# Fitting a nanobody to Pedobacter DinB

How can a binder cover greasy side chains when charged and polar ones sit right beside them? This site on the damage-inducible protein DinB from Pedobacter sp. mixes leucine, isoleucine, methionine and phenylalanine with glutamate, serine and glutamine. Burying hydrocarbon generally pays, but taking water away from a polar group is costly unless it finds a new partner.

The structures and outcomes here all come from a prediction model, and no binding has been measured.

Target sequence: MPNLFSNQYQLIQESRSVVLDFLETTVKTDIVTPVSAYRAKTISSMLVHITNVYFQWIGNFGLQQQIELFDDYSITQIQMIRSMFEEVDSLVEIFIERYGAHPEHVMAGMISGQGRVDTTVTSLFTHVITHEFHHKGQIMSMMRLIGYIPPDADIIRF

Starting nanobody: QVQLVESGGGLVQPGGSLRLSCVDSRSISDIFSMNWYRQAPGKERELVAALFPLIGGLYADSVKGRFTISRDNAKNTVYLQMRDLKPEDTAVYYCNLKFRGGRPSDPWGQGTQVTVSS

Structure prediction before any mutation:
């Protein structure tokens, strides 16, 4: 049986897939439309931001890698954004493999822009998945503001 | 069927260097990552390095700063450059491709032996 982190991450991926599918089939090139209520950010820039937070926290902090983050506006094609999330998924899988049996294991280190951080495996994992859902909510709002009716992308969907 | 051929192993003294090669004779699309694993006697196979198209190389803690994964697309070859080798690096090294979607990875090949001994 997969551990709790693996089961939770699968649920996150399923919700993300609903959003990415809708963006690909319906929103299309409007993912680069600036949304004034969000300081002219774009849906694509929010998605890249989500991946960068995974790269930084899971990859660089959690797995002690040296991943160069992407400029939020450097990737605007949905197929490339999917590829970024596939690489995020691999990092998360490696992280869960290494640490998933040790949820209270303490992690400490430096992270750019935050300084020194002391945390646990559970807190780090929870941080990145809830950060994704926070910005997913903003993306859903951005879709409405530019004229789309977003799909139901909750964990439990009707 | 073996479709990846590893080479470049050998006997080396501590502190030495080796470069492993992995040649893929197939024309393959849909490759997600290119990986090097190792298996020491009595131990489980472990991931040593992975090369991803967007974020580049990832490395096991035990080899960071000493090993570098790379690819030569013209030759369909993945390399593992190993420097500052240590006795604990002694193992059979295997390369492996991970594919997008549900396509299973190839069966493990023979690998290439690396022995680090004084």
């Amino acid at each position: 049986m997969p551990n709790l982190f693996s089961n939770q991450y699968q649920l996150i991926q399923e919700s993300r897939s609903v959003v990415l599918d809708f963006l690909e089939t319906t929103v299309k090139t409007d993912i680069v439309t600036p949304v004034s209520a969000y300081r002219a950010k774009t849906i694509s820039s929010m998605l890249v931001h989500i991946t960068n937070v995974y790269f930084q926290w899971i990859g660089n902090f959690g797995l002690q890698q040296q991943i160069e983050l992407f400029d939020d506006y450097s990737i605007t094609q949905i197929q490339m954004i999917r590829s970024m999330f596939e690489e995020v998924d691999s990092l998360v899988e490696i992280f869960i493999e290494r640490y998933g049996a040790h949820p209270e294991h303490v992690m400490a280190g430096m992270i750019s822009g935050q300084g020194r951080v002391d945390t646990t495996v559970t807190s780090l994992f929870t941080h990145v998945i809830t950060h994704e859902f926070h910005h997913k909510g903003q993306i859903m709002s951005m879709m409405r503001l530019i004229g789309y009716i977003p799909p139901d992308a909750d964990i439990i969907r009707f | 069927q073996v479709q990846l051929v590893e080479s470049g192993g050998g006997l080396v003294q501590p502190g030495g260097s080796l470069r492993l090669s992995c040649v893929d004779s197939r024309s393959i699309s849909d490759i997600f990552s290119m990986n090097w694993y190792r298996q020491a006697p009595g131990k489980e196979r472990e991931l040593v390095a992975a090369l991803f198209p967007l974020i580049g190389g990832l490395y096991a803690d035990s080899v960071k700063g000493r090993f570098t994964i790379s690819r030569d697309n013209a030759k369909n070859t993945v390399y593992l450059q190993m420097r500052d080798l240590k006795p604990e690096d002694t193992a059979v090294y295997y390369c492996n491709l991970k594919f997008r979607g549900g396509r299973p990875s190839d069966p493990w090949g023979q690998g290439t032996q690396v022995t680090v001994s004084s």

Residues are numbered sequentially along each chain, without an antibody numbering scheme. Each design is built on and compared with the template, the best design so far, which begins as the starting nanobody.

## Pro53Ser

Binder Pro53, in CDR2, only grazes target Glu87. What happens when serine replaces its rigid ring?

Predicted binding is about the same, so the template stands. Ser53 makes a backbone hydrogen bond to Glu87, while contacts elsewhere come and go, perhaps cancelling out.

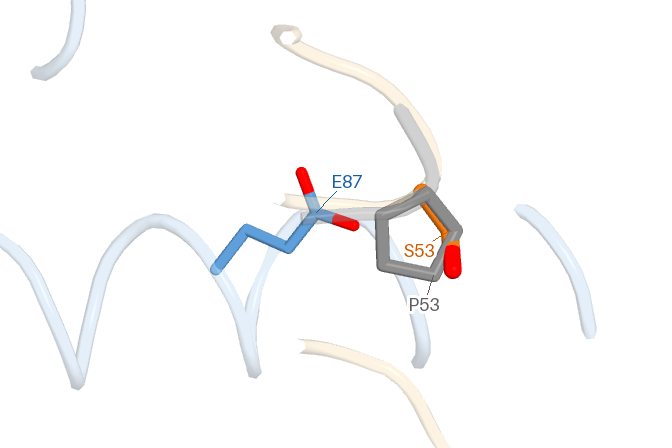
Pro53Ser beside target Glu87, with the old side chain in gray, the new one in orange and the target in blue. Throughout, dashed lines are the polar contacts of just the one model drawn; some don't hold up in repeat predictions, and the text doesn't count them.

## Leu58Asn

Binder Leu58, in CDR2, rests against target Gln65 and Leu91. How does a polar side chain of similar size fare?

Predicted binding is far weaker, and the nanobody can no longer be placed with confidence. An amide is probably a poor substitute for hydrocarbon against Leu91.

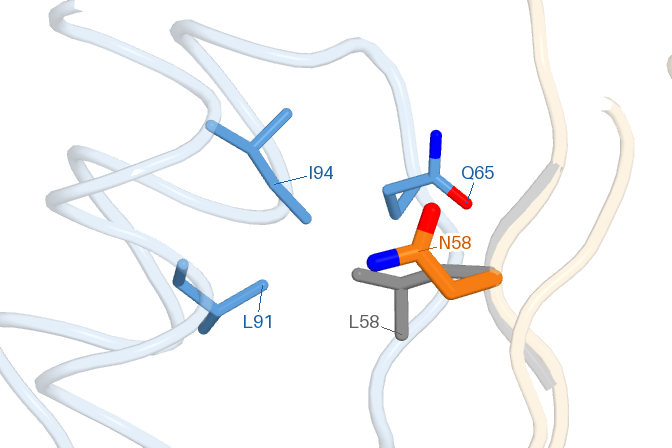
Leu58Asn laid onto the template's pose, near target Gln65, Leu91 and Ile94.

## Leu58Glu and Tyr59Thr

Next to the same leucine, binder Tyr59 hydrogen-bonds through its backbone to target Gln65. What follows from glutamate at 58 and threonine at 59?

The pair is computed to be strongly unfavorable, and no reliable binding arrangement emerges. A charge against target Leu91 is a plausible cause, though losing the tyrosine ring may also matter.

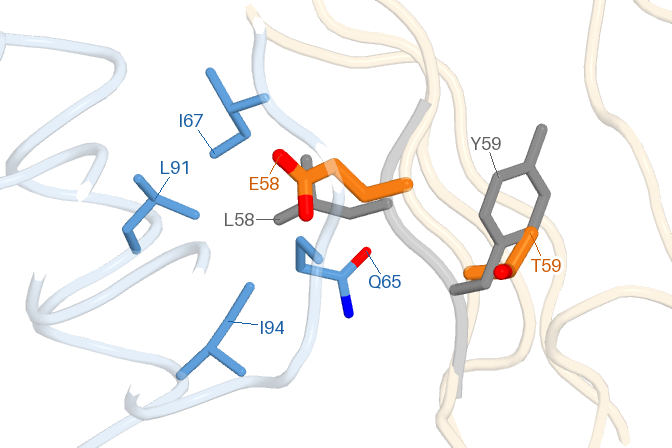
Leu58Glu and Tyr59Thr laid onto the template's pose, near target Gln65, Ile67, Leu91 and Ile94.

## Phe52Asp

Binder Phe52, in CDR2, lies across Glu87 and Ser90 on a target helix. What does aspartate do here?

It makes predicted binding much weaker and leaves the nanobody's position uncertain. The mutation removes a broad packing surface and probably brings a repelling negative charge toward Glu87.

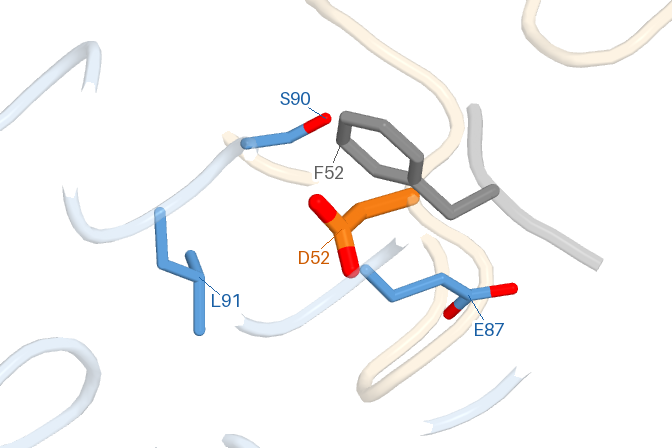
Phe52Asp laid onto the template's pose, near target Glu87, Ser90 and Leu91.

## Phe32Thr and Leu58Ile

Binder Phe32, in CDR1, covers target Glu86, Glu87 and Ser90, while binder Leu58 meets target Gln65 and Leu91. What if the ring becomes threonine and the leucine becomes its isomer?

Predicted binding is stronger, and this design becomes the template. Thr32 touches only Glu86, Ile58 keeps both of leucine's partners, and binder Ile55 stops pressing against Glu87. Threonine may suit the acidic surroundings, or isoleucine may steady the backbone, but neither mutation is tested alone.

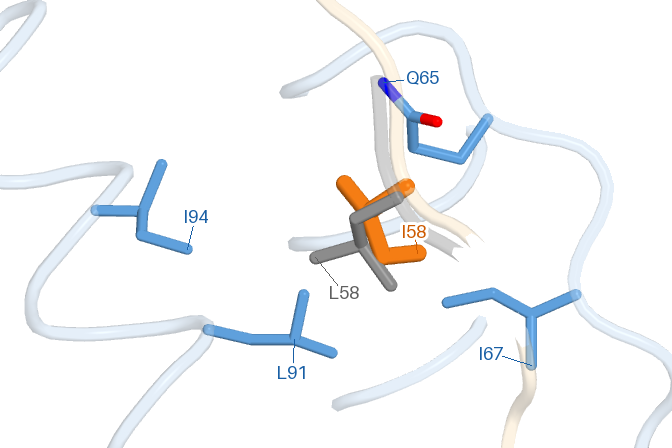
Leu58Ile with target Gln65, Ile67, Leu91 and Ile94.

## Gly57Ile

Binder Gly57, in CDR2, has only marginal contact with target Gln65. What comes of giving it a branched side chain?

The mutation is computed to be roughly neutral and is not kept. Ile57 hardly reaches Gln65 either, so the added bulk apparently finds little to cover. Elsewhere, binder Leu54 gains target Met80 and binder Ile58 loses target Leu91.

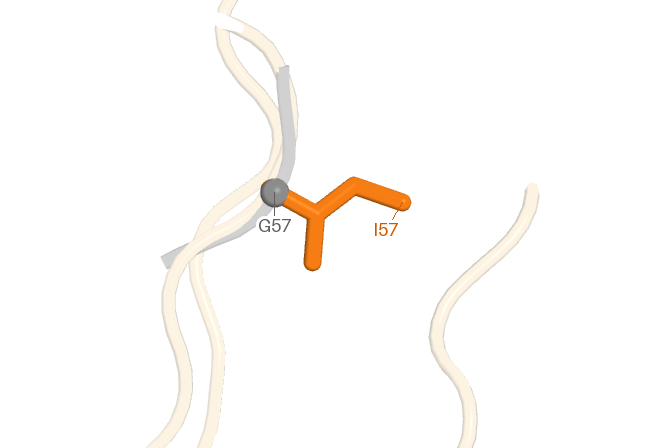
Gly57Ile, with no target residue close enough to be drawn.

## Phe52Pro

Binder Phe52 still leans on target Glu87 and Ser90. How does proline, a smaller nonpolar ring, compare?

Predicted binding is far weaker, with no trustworthy placement on the target. Proline lacks phenylalanine's reach and restricts the backbone, so it may both leave a gap and distort CDR2.

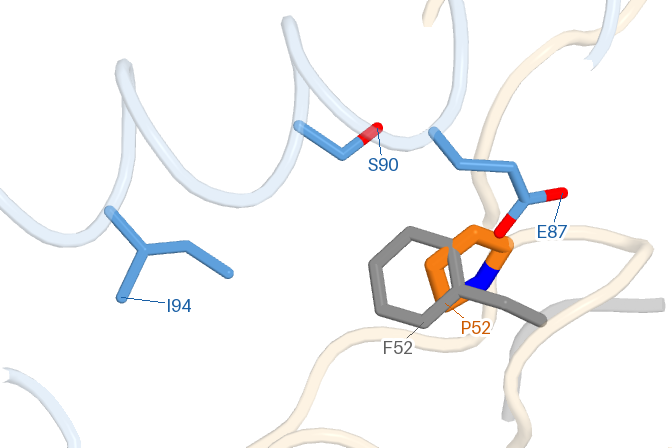
Phe52Pro with target Glu87, Ser90 and Ile94.

## Leu54Ile

Binder Leu54, in CDR2, contacts target Ser83, Met84 and Glu87, and its backbone hydrogen-bonds to that glutamate. Does moving the side chain's branch matter?

Predicted binding is essentially unchanged, and leucine stays. Ile54 keeps these interactions and adds target Phe70 and Met80, a reminder that touching more residues need not improve a design.

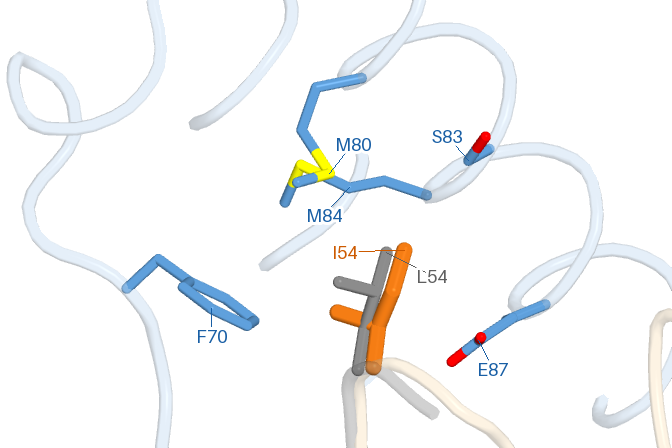
Leu54Ile with target Phe70, Met80, Ser83, Met84 and Glu87.

## Leu54Phe and Ile55Val

Beside Leu54, binder Ile55 nestles against target Phe55, Ile67 and Leu91, with its own backbone hydrogen bond to target Glu87. What if position 54 grows while 55 shrinks?

The pair is computed to be about neutral, leaving the template as it is. Phe54 extends to target Phe70, Ile75 and Met80, Val55 loses Leu91, and both backbone bonds persist. A gain may offset a loss, or both mutations may matter little.

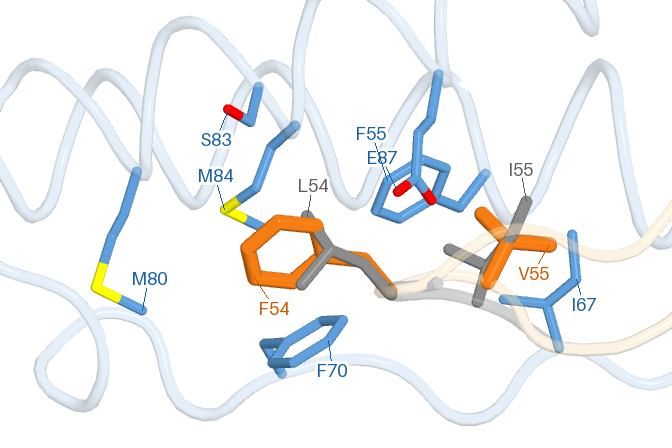
Leu54Phe and Ile55Val with target Phe55, Ile67, Phe70, Met80, Ser83, Met84 and Glu87.

## Ile55His

Binder Ile55 offers only hydrocarbon to target Phe55, Ile67 and Leu91, leaving target Glu87 to the backbone. What does a polar aromatic ring do in its place?

The mutation is computed to be favorable and enters the template. His55 touches target Phe55, Ile67 and Phe70, keeps the backbone bond, and adds a side-chain hydrogen bond to Glu87. Histidine probably suits this boundary because it can pack and hydrogen-bond at once.

Neighbors adjust too. Binder Phe52 gains target Phe55 and Leu91, and binder Thr32 hydrogen-bonds to target Ser90. Binder Ile58 leaves Leu91, and binder Asp61 loses its salt bridge with target Arg98.

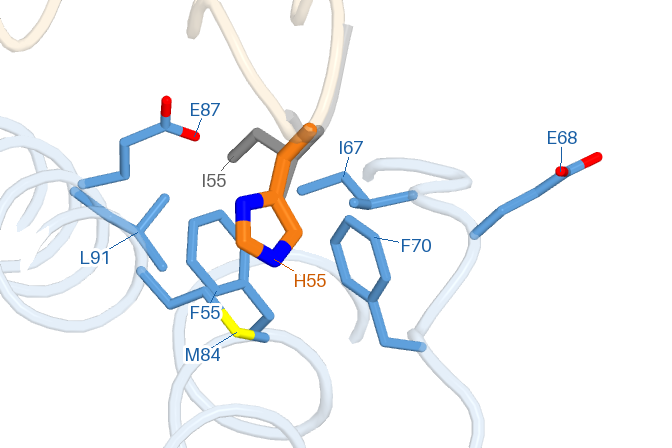
Ile55His with target Phe55, Ile67, Glu68, Phe70, Met84, Glu87 and Leu91.

## Phe52Pro alongside His55

Binder Phe52 now touches target Phe55, Glu87, Ser90 and Leu91. How does proline fare in this setting?

Once again predicted binding is much weaker, and the complex has no dependable geometry. Together with the aspartate result, this suggests that the large ring anchors the interface.

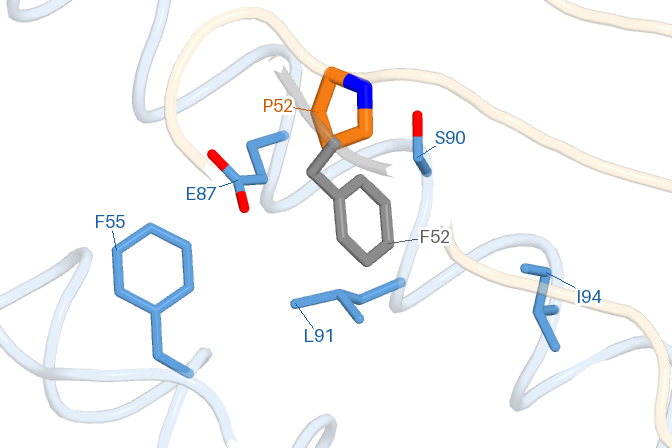
Phe52Pro with target Phe55, Glu87, Ser90, Leu91 and Ile94.

## Ile58Phe

Binder Ile58 now sits against Gln65 and Ile67 in a target loop. What is the effect of a larger hydrophobic side chain?

It is computed to be strongly unfavorable. Phe58 keeps Gln65 but trades Ile67 for target Leu63 and Ile94. The ring may be too bulky to settle where isoleucine does, though the contacts alone do not explain so large a loss.

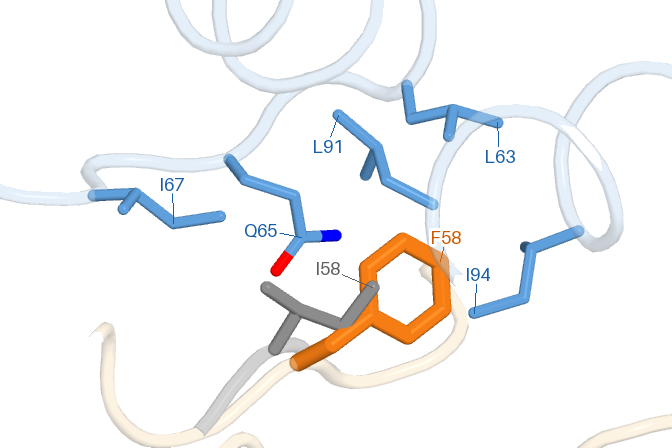
Ile58Phe with target Leu63, Gln65, Ile67, Leu91 and Ile94.

## Ile58Val

Valine is one carbon smaller than isoleucine. What happens when it replaces binder Ile58 against target Gln65 and Ile67?

Predicted binding is weaker, so isoleucine remains. Val58 touches the same partners, which leaves the cause unclear; it may fill the space less snugly.

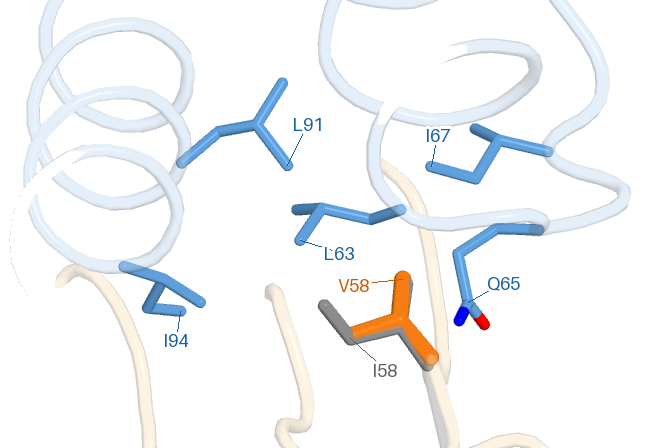
Ile58Val with target Leu63, Gln65, Ile67, Leu91 and Ile94.

## His55Ile and Arg100Leu

Binder His55 hydrogen-bonds to target Glu87 among hydrophobic neighbors, and binder Arg100, in CDR3, forms a salt bridge with target Glu86. What if both become aliphatic?

The pair is computed to be unfavorable and is dropped. Ile55 regains target Leu91 but gives up target Phe70 and the side-chain hydrogen bond, while Leu100 touches Glu86 without pairing its charge. Hydrogen bonds from binder Thr32 and Tyr37 also vanish, although other contacts return. Undoing the histidine could account for the result, so the share due to Arg100Leu is unknown.

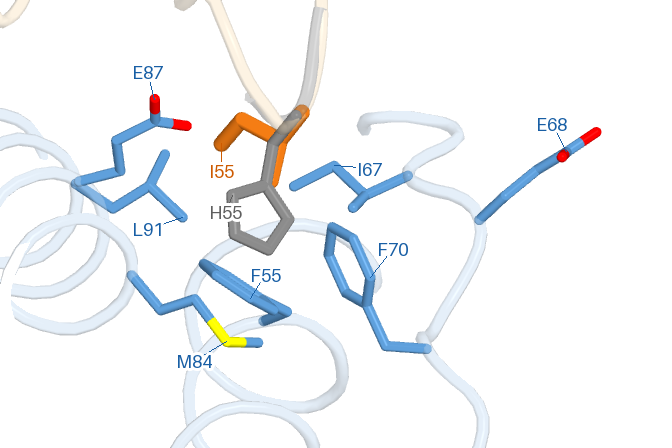
His55Ile with target Phe55, Ile67, Glu68, Phe70, Met84, Glu87 and Leu91.

## Pro53Ser and Arg100Leu

In this template, binder Pro53 rests on target Glu87 and binder Arg100 pairs with target Glu86. What do serine and leucine do with His55 left in place?

Predicted binding is far weaker. Ser53 makes a backbone hydrogen bond to Glu87, and Leu100 moves to target Ser83, with the salt bridge gone. Binder Thr32 and Tyr37 lose their hydrogen bonds, and binder Lys98 stops packing against target Glu93. Losing arginine is the likelier cause, since Pro53Ser alone is computed to be neutral, but that comparison uses a different template.

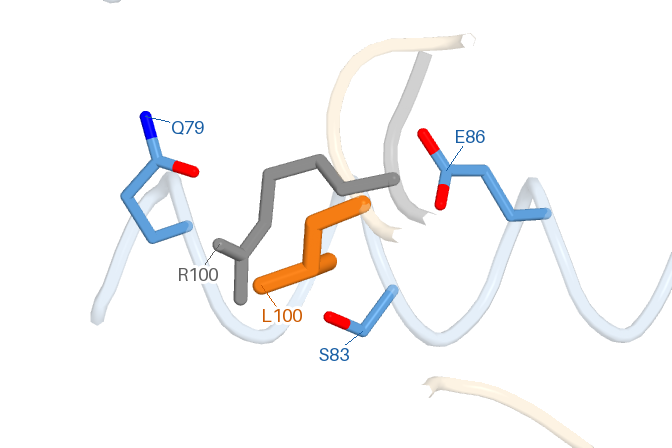
Arg100Leu, with the old binder laid onto the new pose, near target Gln79, Ser83 and Glu86.

## Phe32Thr, Ile55His and Leu58Ile together

The best design carries these three mutations. Its predicted binding is stronger than the starting nanobody's, and its interface is modelled with confidence.

Final nanobody: QVQLVESGGGLVQPGGSLRLSCVDSRSISDITSMNWYRQAPGKERELVAALFPLHGGIYADSVKGRFTISRDNAKNTVYLQMRDLKPEDTAVYYCNLKFRGGRPSDPWGQGTQVTVSS

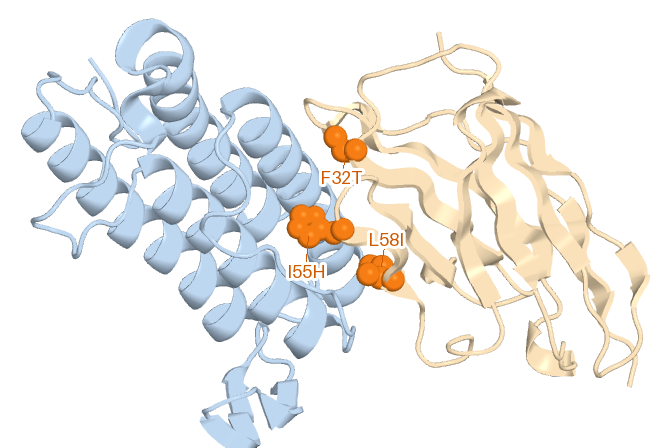
The whole final complex, with the target in pale blue, the binder in pale orange and the side chains from Phe32Thr, Ile55His and Leu58Ile as orange spheres.

## What DinB wants from a binder

The predictions favor an interface carried by CDR2. Binder position 52 does best with its large aromatic ring, and 55 with a histidine that meets hydrophobic residues while hydrogen-bonding to target Glu87. Position 58 calls for an aliphatic side chain the size of isoleucine or leucine. Position 54 tolerates the hydrophobic alternatives tried, all of which keep its backbone bond to Glu87, and isoleucine at 57 adds nothing evident.

Around this core, the favored design gives polar groups partners: binder Thr32 with target Ser90, binder Tyr37 with target Glu97, binder Lys98 with target Glu93 and Glu97, and binder Arg100 with target Glu86. None of these pairings is tested alone.

The predictions argue against aspartate or proline at binder position 52, against polar, aromatic or undersized side chains at 58 and, less certainly, against removing the positive charge at 100.